# Designing a nanobody against metallopeptidase ImmA

The target is metallopeptidase ImmA from Negativicutes.

Target sequence: MLNLKLRAKNLVKKYGTSDPYYIARELKFEIVFCDMPYKINGMWRRILRRKYIFIDENLNEWQKKAVLCHELGHFLCHKGYSSYNIAGRTFFQNTRKENEANAFSAELMSYSSDIDKRYIIQFLELGHKK

Starting nanobody, numbered sequentially rather than by an antibody scheme: EVQLLESGGGEVQPGGSLRLSCAASGFTVEDRFMSWYRQAPGKQREWVSIINPFGLTFYAESVKGRFTISRDNAKNTLYLQMSSLRAEDTAVYYCARIDPVTDPSRRTSRRYWGQGTLVTVKP

Here is the predicted structure of the unmutated complex.
């Protein structure tokens, strides 16, 4: 818990912004908004030197931002995840790693949004179309 | 110039099969997020399936288990294998290329569309 708040703070300090789109671009992610199944809001994957974050284009603006922050949370906080092991993991809302990514998202979002962190976490746990 | 040309549409009986093709030029299909959409008369265009540069595939719930998206990188061609076709699958099917965001202020990706190919499932 304390580690995730500090990680969000250090990220904002390093890049001089809390804007997750800017941070993702600086980290060399390519962001793609595409249609996805109802149960999947987004994911990140790597192949060779290219990193992608896929986000469901049907989400509204703060939801897209929250999903982006969640995927950045996986990238930054879950070192050692291979893109091979990440496929299909977006279905587990109650895993420790998913909970950590949700908390990281809420922390980073709080720098630019007055949306209640609990509401952000609830969205990330339950998905867009529930 | 980016061009997408769909083919393979036609009339089939319920339960039948078709394979749609989308020949691409001006870019490499393997390097892009590629998708199929469809539009029935009087309805909005709806998403059907997507394949990404990693080979991951996803499907709309209405076609899952009946349709398979694939690509042949040597022919630079995207495919949609359709089986167990139903009357509700009758539509114009469109191939699409979906690009990464190039402008951080935008929250949507640009799409390039083909002209479409008609699939009719007879009663």
């Amino acid at each position: 818990m304390l580690n995730l708040k500090l990680r969000a703070k250090n990220l904002v300090k390093k890049y001089g912004t809390s804007d997750p789109y800017y941070i993702a671009r600086e980290l060399k992610f390519e962001i793609v908004f595409c249609d996805m199944p109802y149960k999947i809001n987004g994911m990140w994957r790597r192949i060779l030197r290219r990193k992608y974050i896929f986000i469901d284009e049907n989400l509204n603006e703060w939801q897209k931002k929250a999903v982006l922050c969640h995927e950045l949370g996986h990238f930054l906080c879950h070192k050692g995840y291979s893109s091979y092991n990440i496929a299909g993991r977006t279905f587990f809302q109650n895993t420790r790693k998913e909970n950590e990514a949700n908390a990281f998202s809420a922390e980073l979002m709080s720098y630019s949004s007055d949306i209640d962190k609990r509401y952000i976490i609830q969205f990330l746990e339950l998905g867009h179309k529930k | 110039e980016v061009q997408l040309l769909e083919s393979g549409g036609g009339e089939v009986q319920p339960g039948g099969s078709l394979r749609l093709s989308c020949a691409a030029s001006g870019f490499t299909v393997e390097d892009r997020f590629m998708s199929w959409y469809r539009q029935a008369p009087g309805k909005q265009r709806e998403w059907v399936s997507i394949i990404n540069p990693f080979g991951l595939t996803f499907y709309a719930e209405s076609v899952k288990g009946r349709f398979t998206i694939s690509r042949d990188n040597a022919k630079n061609t995207l495919y949609l294998q359709m089986s167990s076709l139903r009357a509700e699958d009758t539509a114009v099917y469109y191939c699409a290329r979906i690009d990464p965001v190039t402008d951080p202020s935008r929250r949507t990706s640009r799409r390039y569309w083909g002209q479409g190919t008609l699939v009719t499932v007879k009663p």

All structures and binding effects described here come from computation, not measurement.

## CDR2 and CDR3 along the target's strands

Introduce F54Y and what you get is a decline in predicted binding. In the parent sequence, meaning the best design so far, Phe54 of CDR2 lies against the target's Arg45, Arg46, Ile47, Tyr52 and Phe54. Tyrosine adds only a hydroxyl, yet the variant cannot be placed reliably on the target. One possible reason is that the site has no room for a longer side chain.

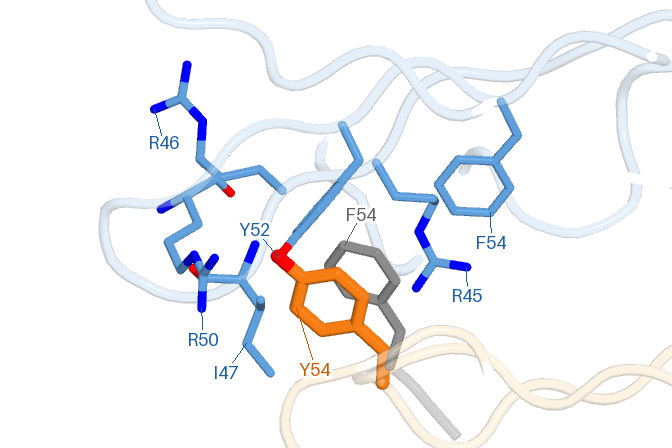
F54Y laid onto the parent's pose, with the old side chain gray, the new one orange and target residues, including Arg45, Ile47 and Tyr52, blue. Here and below, any dashes link polar atoms that lie close in one sampled model; some don't hold up in repeat predictions, and the text doesn't count them.

The complex formed by the target and the binder bearing S109D is predicted to be far looser than with the parent sequence. Ser109 of CDR3 rests on target Phe33 and hydrogen-bonds to its backbone. The aspartate variant yields no trustworthy structure; plausibly, a charged carboxylate is a poor substitute for a small hydroxyl so close to the strand.

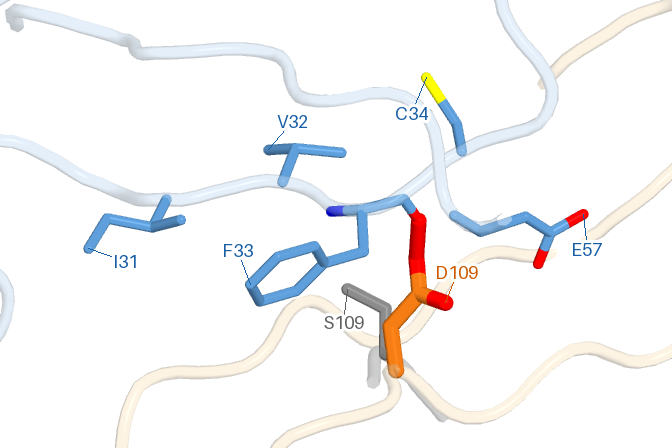
S109D beside target Val32, Phe33, Cys34 and Glu57.

Under P53Y, computed affinity for the target goes down sharply. Pro53 of CDR2 only grazes target Ile47, and with tyrosine the binding mode becomes uncertain. So faint a contact hardly explains the loss, which suggests that proline's rigid ring helps shape the loop.

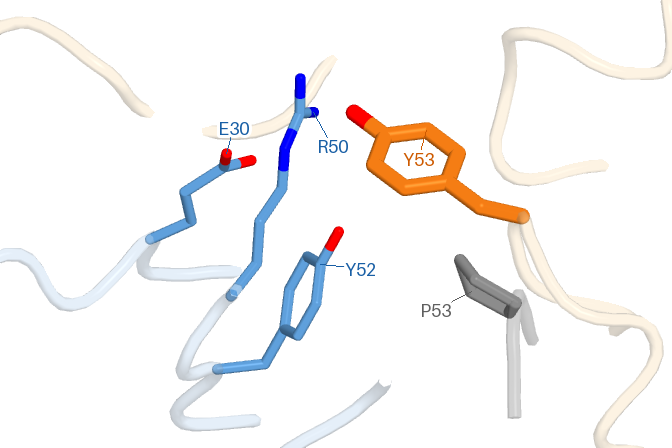
P53Y with target Glu30, Arg50 and Tyr52.

Introduced into the parent sequence, F54G produces a predicted gain in binding. Glycine gives up the ring's broad packing and merely brushes target Ile47, while the binder's Pro53 now settles against that residue. Taken with F54Y, this suggests that an aromatic ring here costs more in crowding or loop strain than its contacts repay. F54G is carried forward.

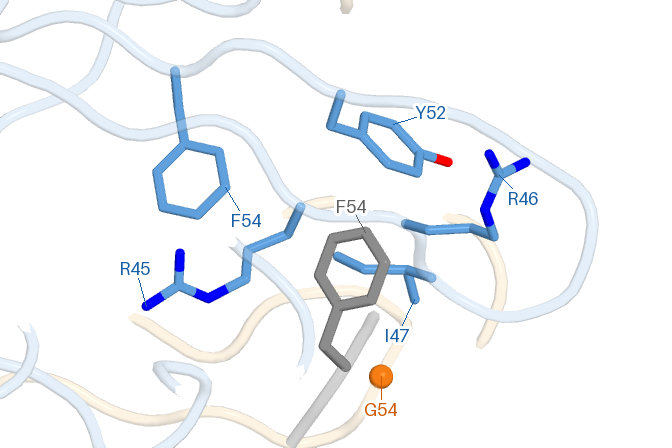
F54G with target Arg45, Ile47, Tyr52 and Phe54.

Introduce R111Y and the result is a steep decline in modelled binding. Arg111 of CDR3 forms salt bridges with target Asp35 and Glu57 and a hydrogen bond to the backbone of target Phe33. No dependable complex emerges with tyrosine, probably because a neutral ring cannot balance two neighbouring acids.

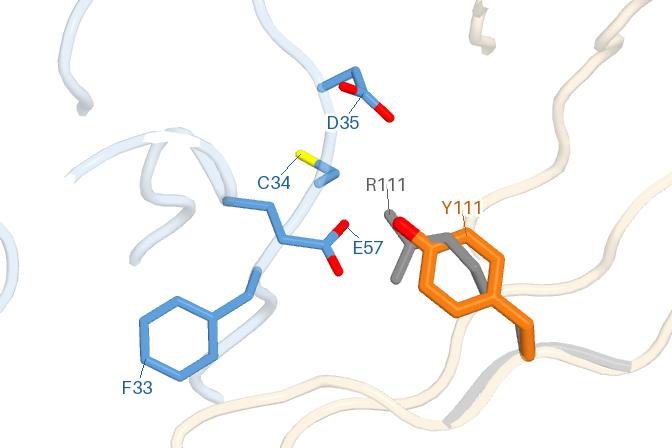
R111Y laid onto the parent's pose, near target Phe33, Asp35 and Glu57.

## The margins of CDR1 and CDR3

With D31S and I98V together, the complex is expected to be looser than with the parent sequence. Asp31 of CDR1 has a marginal contact with target Arg50, which serine does not maintain. Ile98 of CDR3 skims target Val32, Phe33 and Cys34, whereas the shorter valine no longer reaches Cys34. The binder's Pro53 also loses its packing on target Ile47. Either mutation could be responsible.

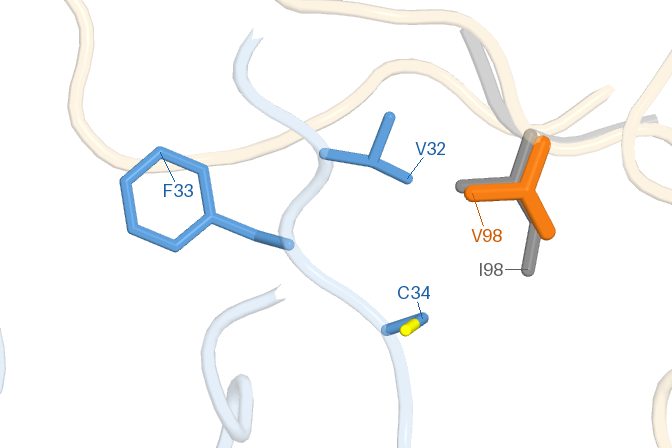
I98V facing target Val32, Phe33 and Cys34.

Under I98S and R106E, both in CDR3, predicted affinity goes down. Ser98, like valine, falls short of target Cys34. Arg106 lightly contacts target Phe33, and glutamate keeps that touch while adding an equally faint one with target Tyr21. The binder's Pro104 gains packing on target Tyr21 and Arg25, but this does not compensate. Lost hydrophobic bulk and reversed charge are both plausible causes, and this variant cannot separate them.

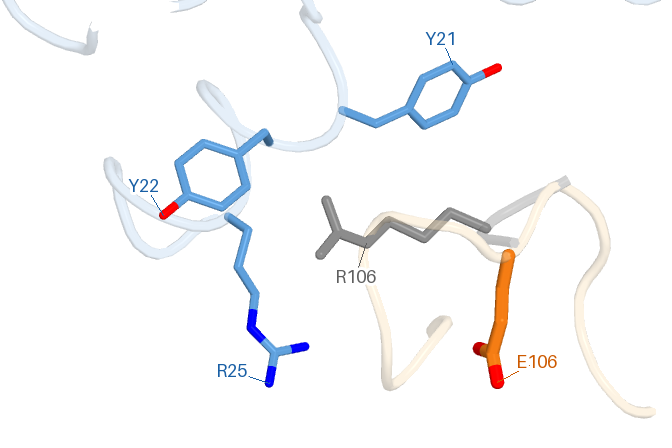
R106E with target Tyr21, Tyr22 and Arg25.

## Loop side chains across the strand surface

Introduced into the parent sequence, P53I produces a loss in computed binding. Proline sits against target Ile47, while isoleucine meets target Tyr52 instead. Elsewhere in CDR2, Ile50 comes away from target Cys34 and Phe58 from target Ile40. These wider changes fit the idea that proline holds the loop in position.

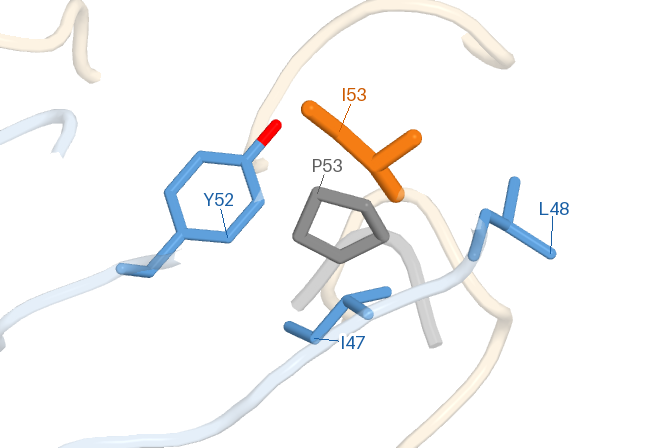
P53I among target Ile47, Leu48 and Tyr52.

Introduce F58W and you get essentially no shift in predicted binding. Phe58 of CDR2 contacts target Pro37, Ile40 and Met43. Tryptophan keeps only Pro37 of these, but reaches target Phe54 and hydrogen-bonds to the backbone of target Asp35. Meanwhile, the binder's Pro53 loses its packing on target Ile47. Gains and losses appear to cancel, and the parent sequence keeps phenylalanine.

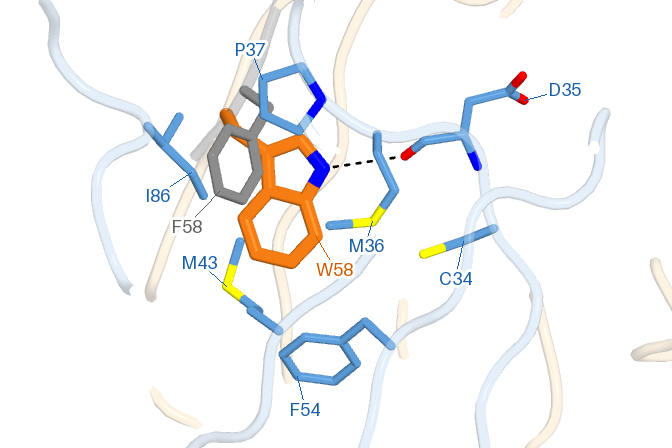
F58W with target Asp35, Pro37, Met43 and Phe54.

The binder bearing P100V is predicted to form a much looser complex than the parent sequence does. Pro100 of CDR3 lies against target Glu30 and Val32, and valine leaves the binder without a reliable placement. Next door, the binder's Val101 makes a backbone-to-backbone hydrogen bond with target Ile31, so proline may hold the loop in the shape this pairing needs.

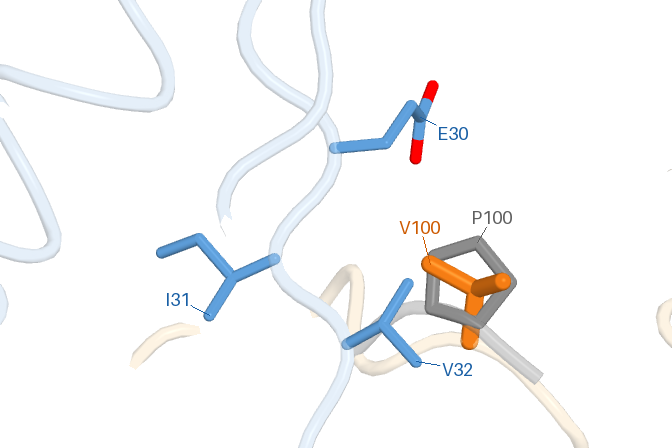
P100V beside target Glu30, Ile31 and Val32.

Under L56E, modelled affinity goes up. Leu56 of CDR2 makes only glancing contact with target Met43 and Arg45, whereas glutamate forms a salt bridge with Arg45. Trading an underused hydrophobic group for a complementary charge seems to outweigh the lost contact between the binder's Phe58 and target Ile40. L56E joins F54G in the parent sequence.

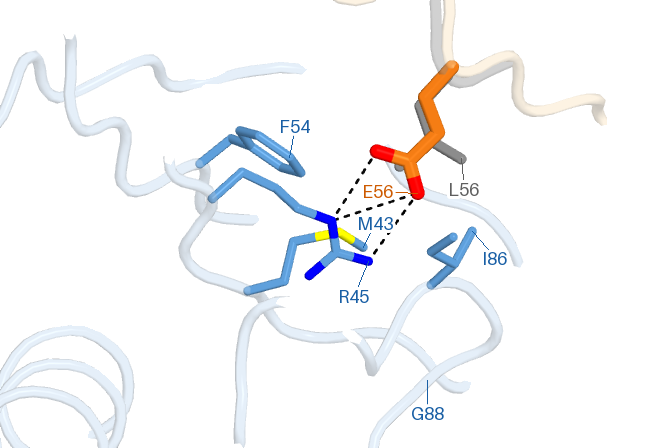
L56E with target Met43, Arg45 and Phe54.

Introduced together into the parent sequence, N52H and F58W produce a large predicted gain in binding. In CDR2, Asn52 rests on target Ile47, and histidine extends this contact to target Phe54. Phe58 contacts target Pro37, Met43 and Ile86 in this parent; tryptophan gives up Ile86 and adds target Met36 and Phe54. The binder's Phe33, Pro100 and Thr102 gain packing on target Ile47, Tyr52 and Glu30, respectively, while its Ile50 loses target Cys34 and its Arg107 loses target Phe33.

Both new rings meet target Phe54 and may fill this largely hydrophobic patch together. F58W alone is neutral in an earlier parent and N52H is never tried alone, so the gain cannot be assigned to either. Both are carried forward.

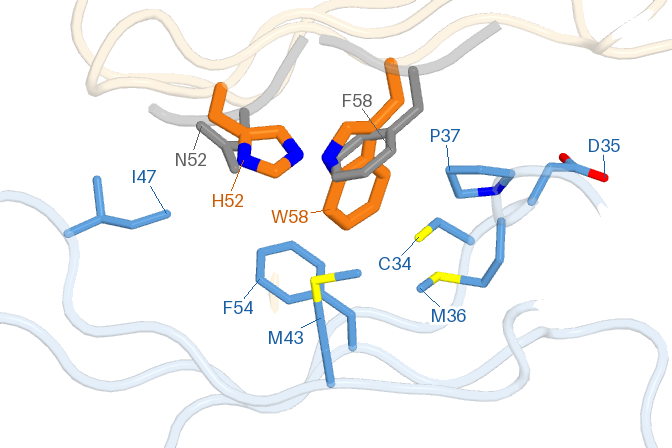
N52H and F58W with target Met36, Pro37, Met43, Ile47 and Phe54.

## Around the target's Val32 and Phe33

Introduce T108F with R111L and what you get is a large decline in expected binding. Position 108 of CDR3 only grazes target Phe33, whether it holds threonine or phenylalanine. Leu111, however, loses the salt bridges to target Asp35 and Glu57 and finds no stable partner. Elsewhere, the binder's Val101 gains packing on target Ile31, its Thr102 trades packing on target Glu30 for a backbone hydrogen bond to target Arg25, and its Pro104 leaves target Tyr22. The missing charge is a plausible cause, consistent with R111Y, although T108F may contribute.

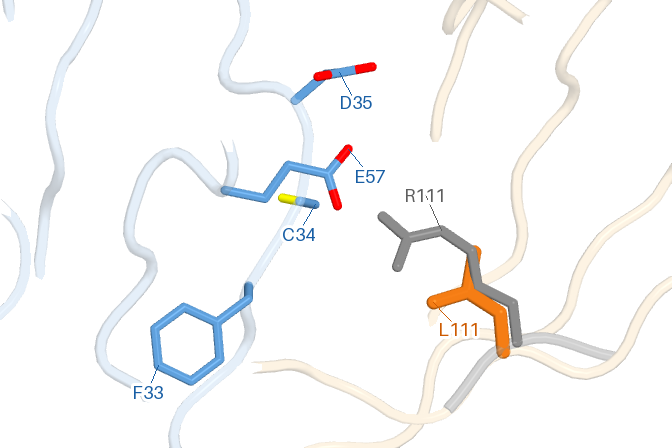
R111L near target Phe33, Asp35 and Glu57.

The complex with the binder bearing F33W and S109M is computed to be far looser than with the parent sequence. The binder's Phe33, in CDR1, nestles among target Val32, Ile47, Tyr52 and Phe54, while its Ser109 hydrogen-bonds to the target backbone. The variant has no reliable structure. Tryptophan may overfill its site, and methionine lacks serine's hydroxyl, but their effects cannot be told apart.

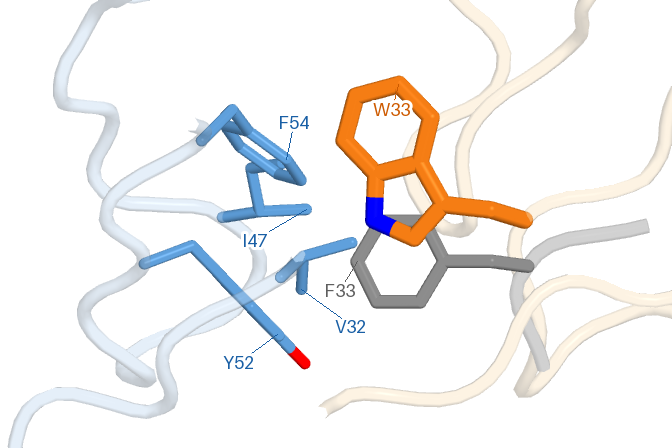
F33W among target Val32, Ile47, Tyr52 and Phe54.

Under I98L, predicted affinity goes down. In this parent, Ile98 just brushes target Val32 and Phe33, whereas leucine packs against target Val32 and Cys34. The binder's Val101 and Arg107 also gain packing, on target Ile31 and Phe33. Yet its Pro100, Thr102 and Pro104 lose their packing on target Tyr52, Glu30 and Tyr21, respectively. A closer local fit apparently displaces other parts of CDR3, and the mutation is not kept.

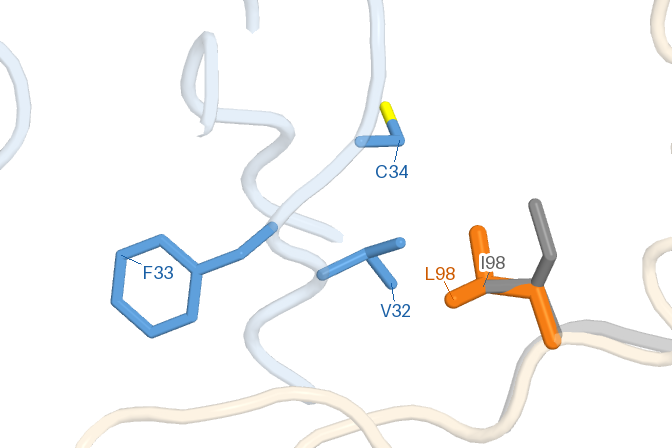
I98L facing target Val32, Phe33 and Cys34.

## The interface as a whole

The best design carries N52H, F54G, L56E and F58W. It is predicted to bind far better than the starting nanobody, and its interface is modelled with confidence.

Final sequence: EVQLLESGGGEVQPGGSLRLSCAASGFTVEDRFMSWYRQAPGKQREWVSIIHPGGETWYAESVKGRFTISRDNAKNTLYLQMSSLRAEDTAVYYCARIDPVTDPSRRTSRRYWGQGTLVTVKP

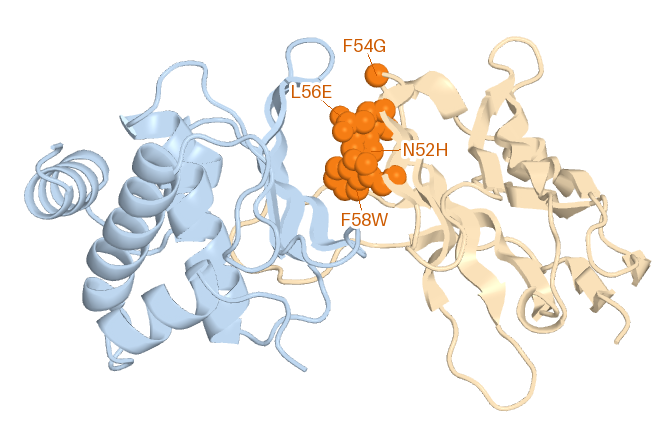
The final complex, with the target pale blue, the binder pale orange and side chains that differ from the start as orange spheres.

The predictions favor a binder whose CDR3 follows the target strand from Glu30 to Cys34, with a rigid Pro100, backbone pairing through Val101 and a small hydroxyl at Ser109. They also favor complementary charges: the binder's Arg111 against target Asp35 and Glu57, and its Glu56 against target Arg45. The binder's Arg107 pairs with target Glu61, and its framework Tyr37 and Trp47 meet target Asp35, though no variant tests these positions.

Over the hydrophobic surface around target Ile47 and Phe54, the preferred binder presents the rings of Phe33, His52 and Trp58, with a compact Pro53 and Gly54 in CDR2. The predictions argue against an aromatic ring at binder position 54, against replacing Pro53, Ile98 or Pro100, and against giving up the hydroxyl at 109 or the positive charge at 111.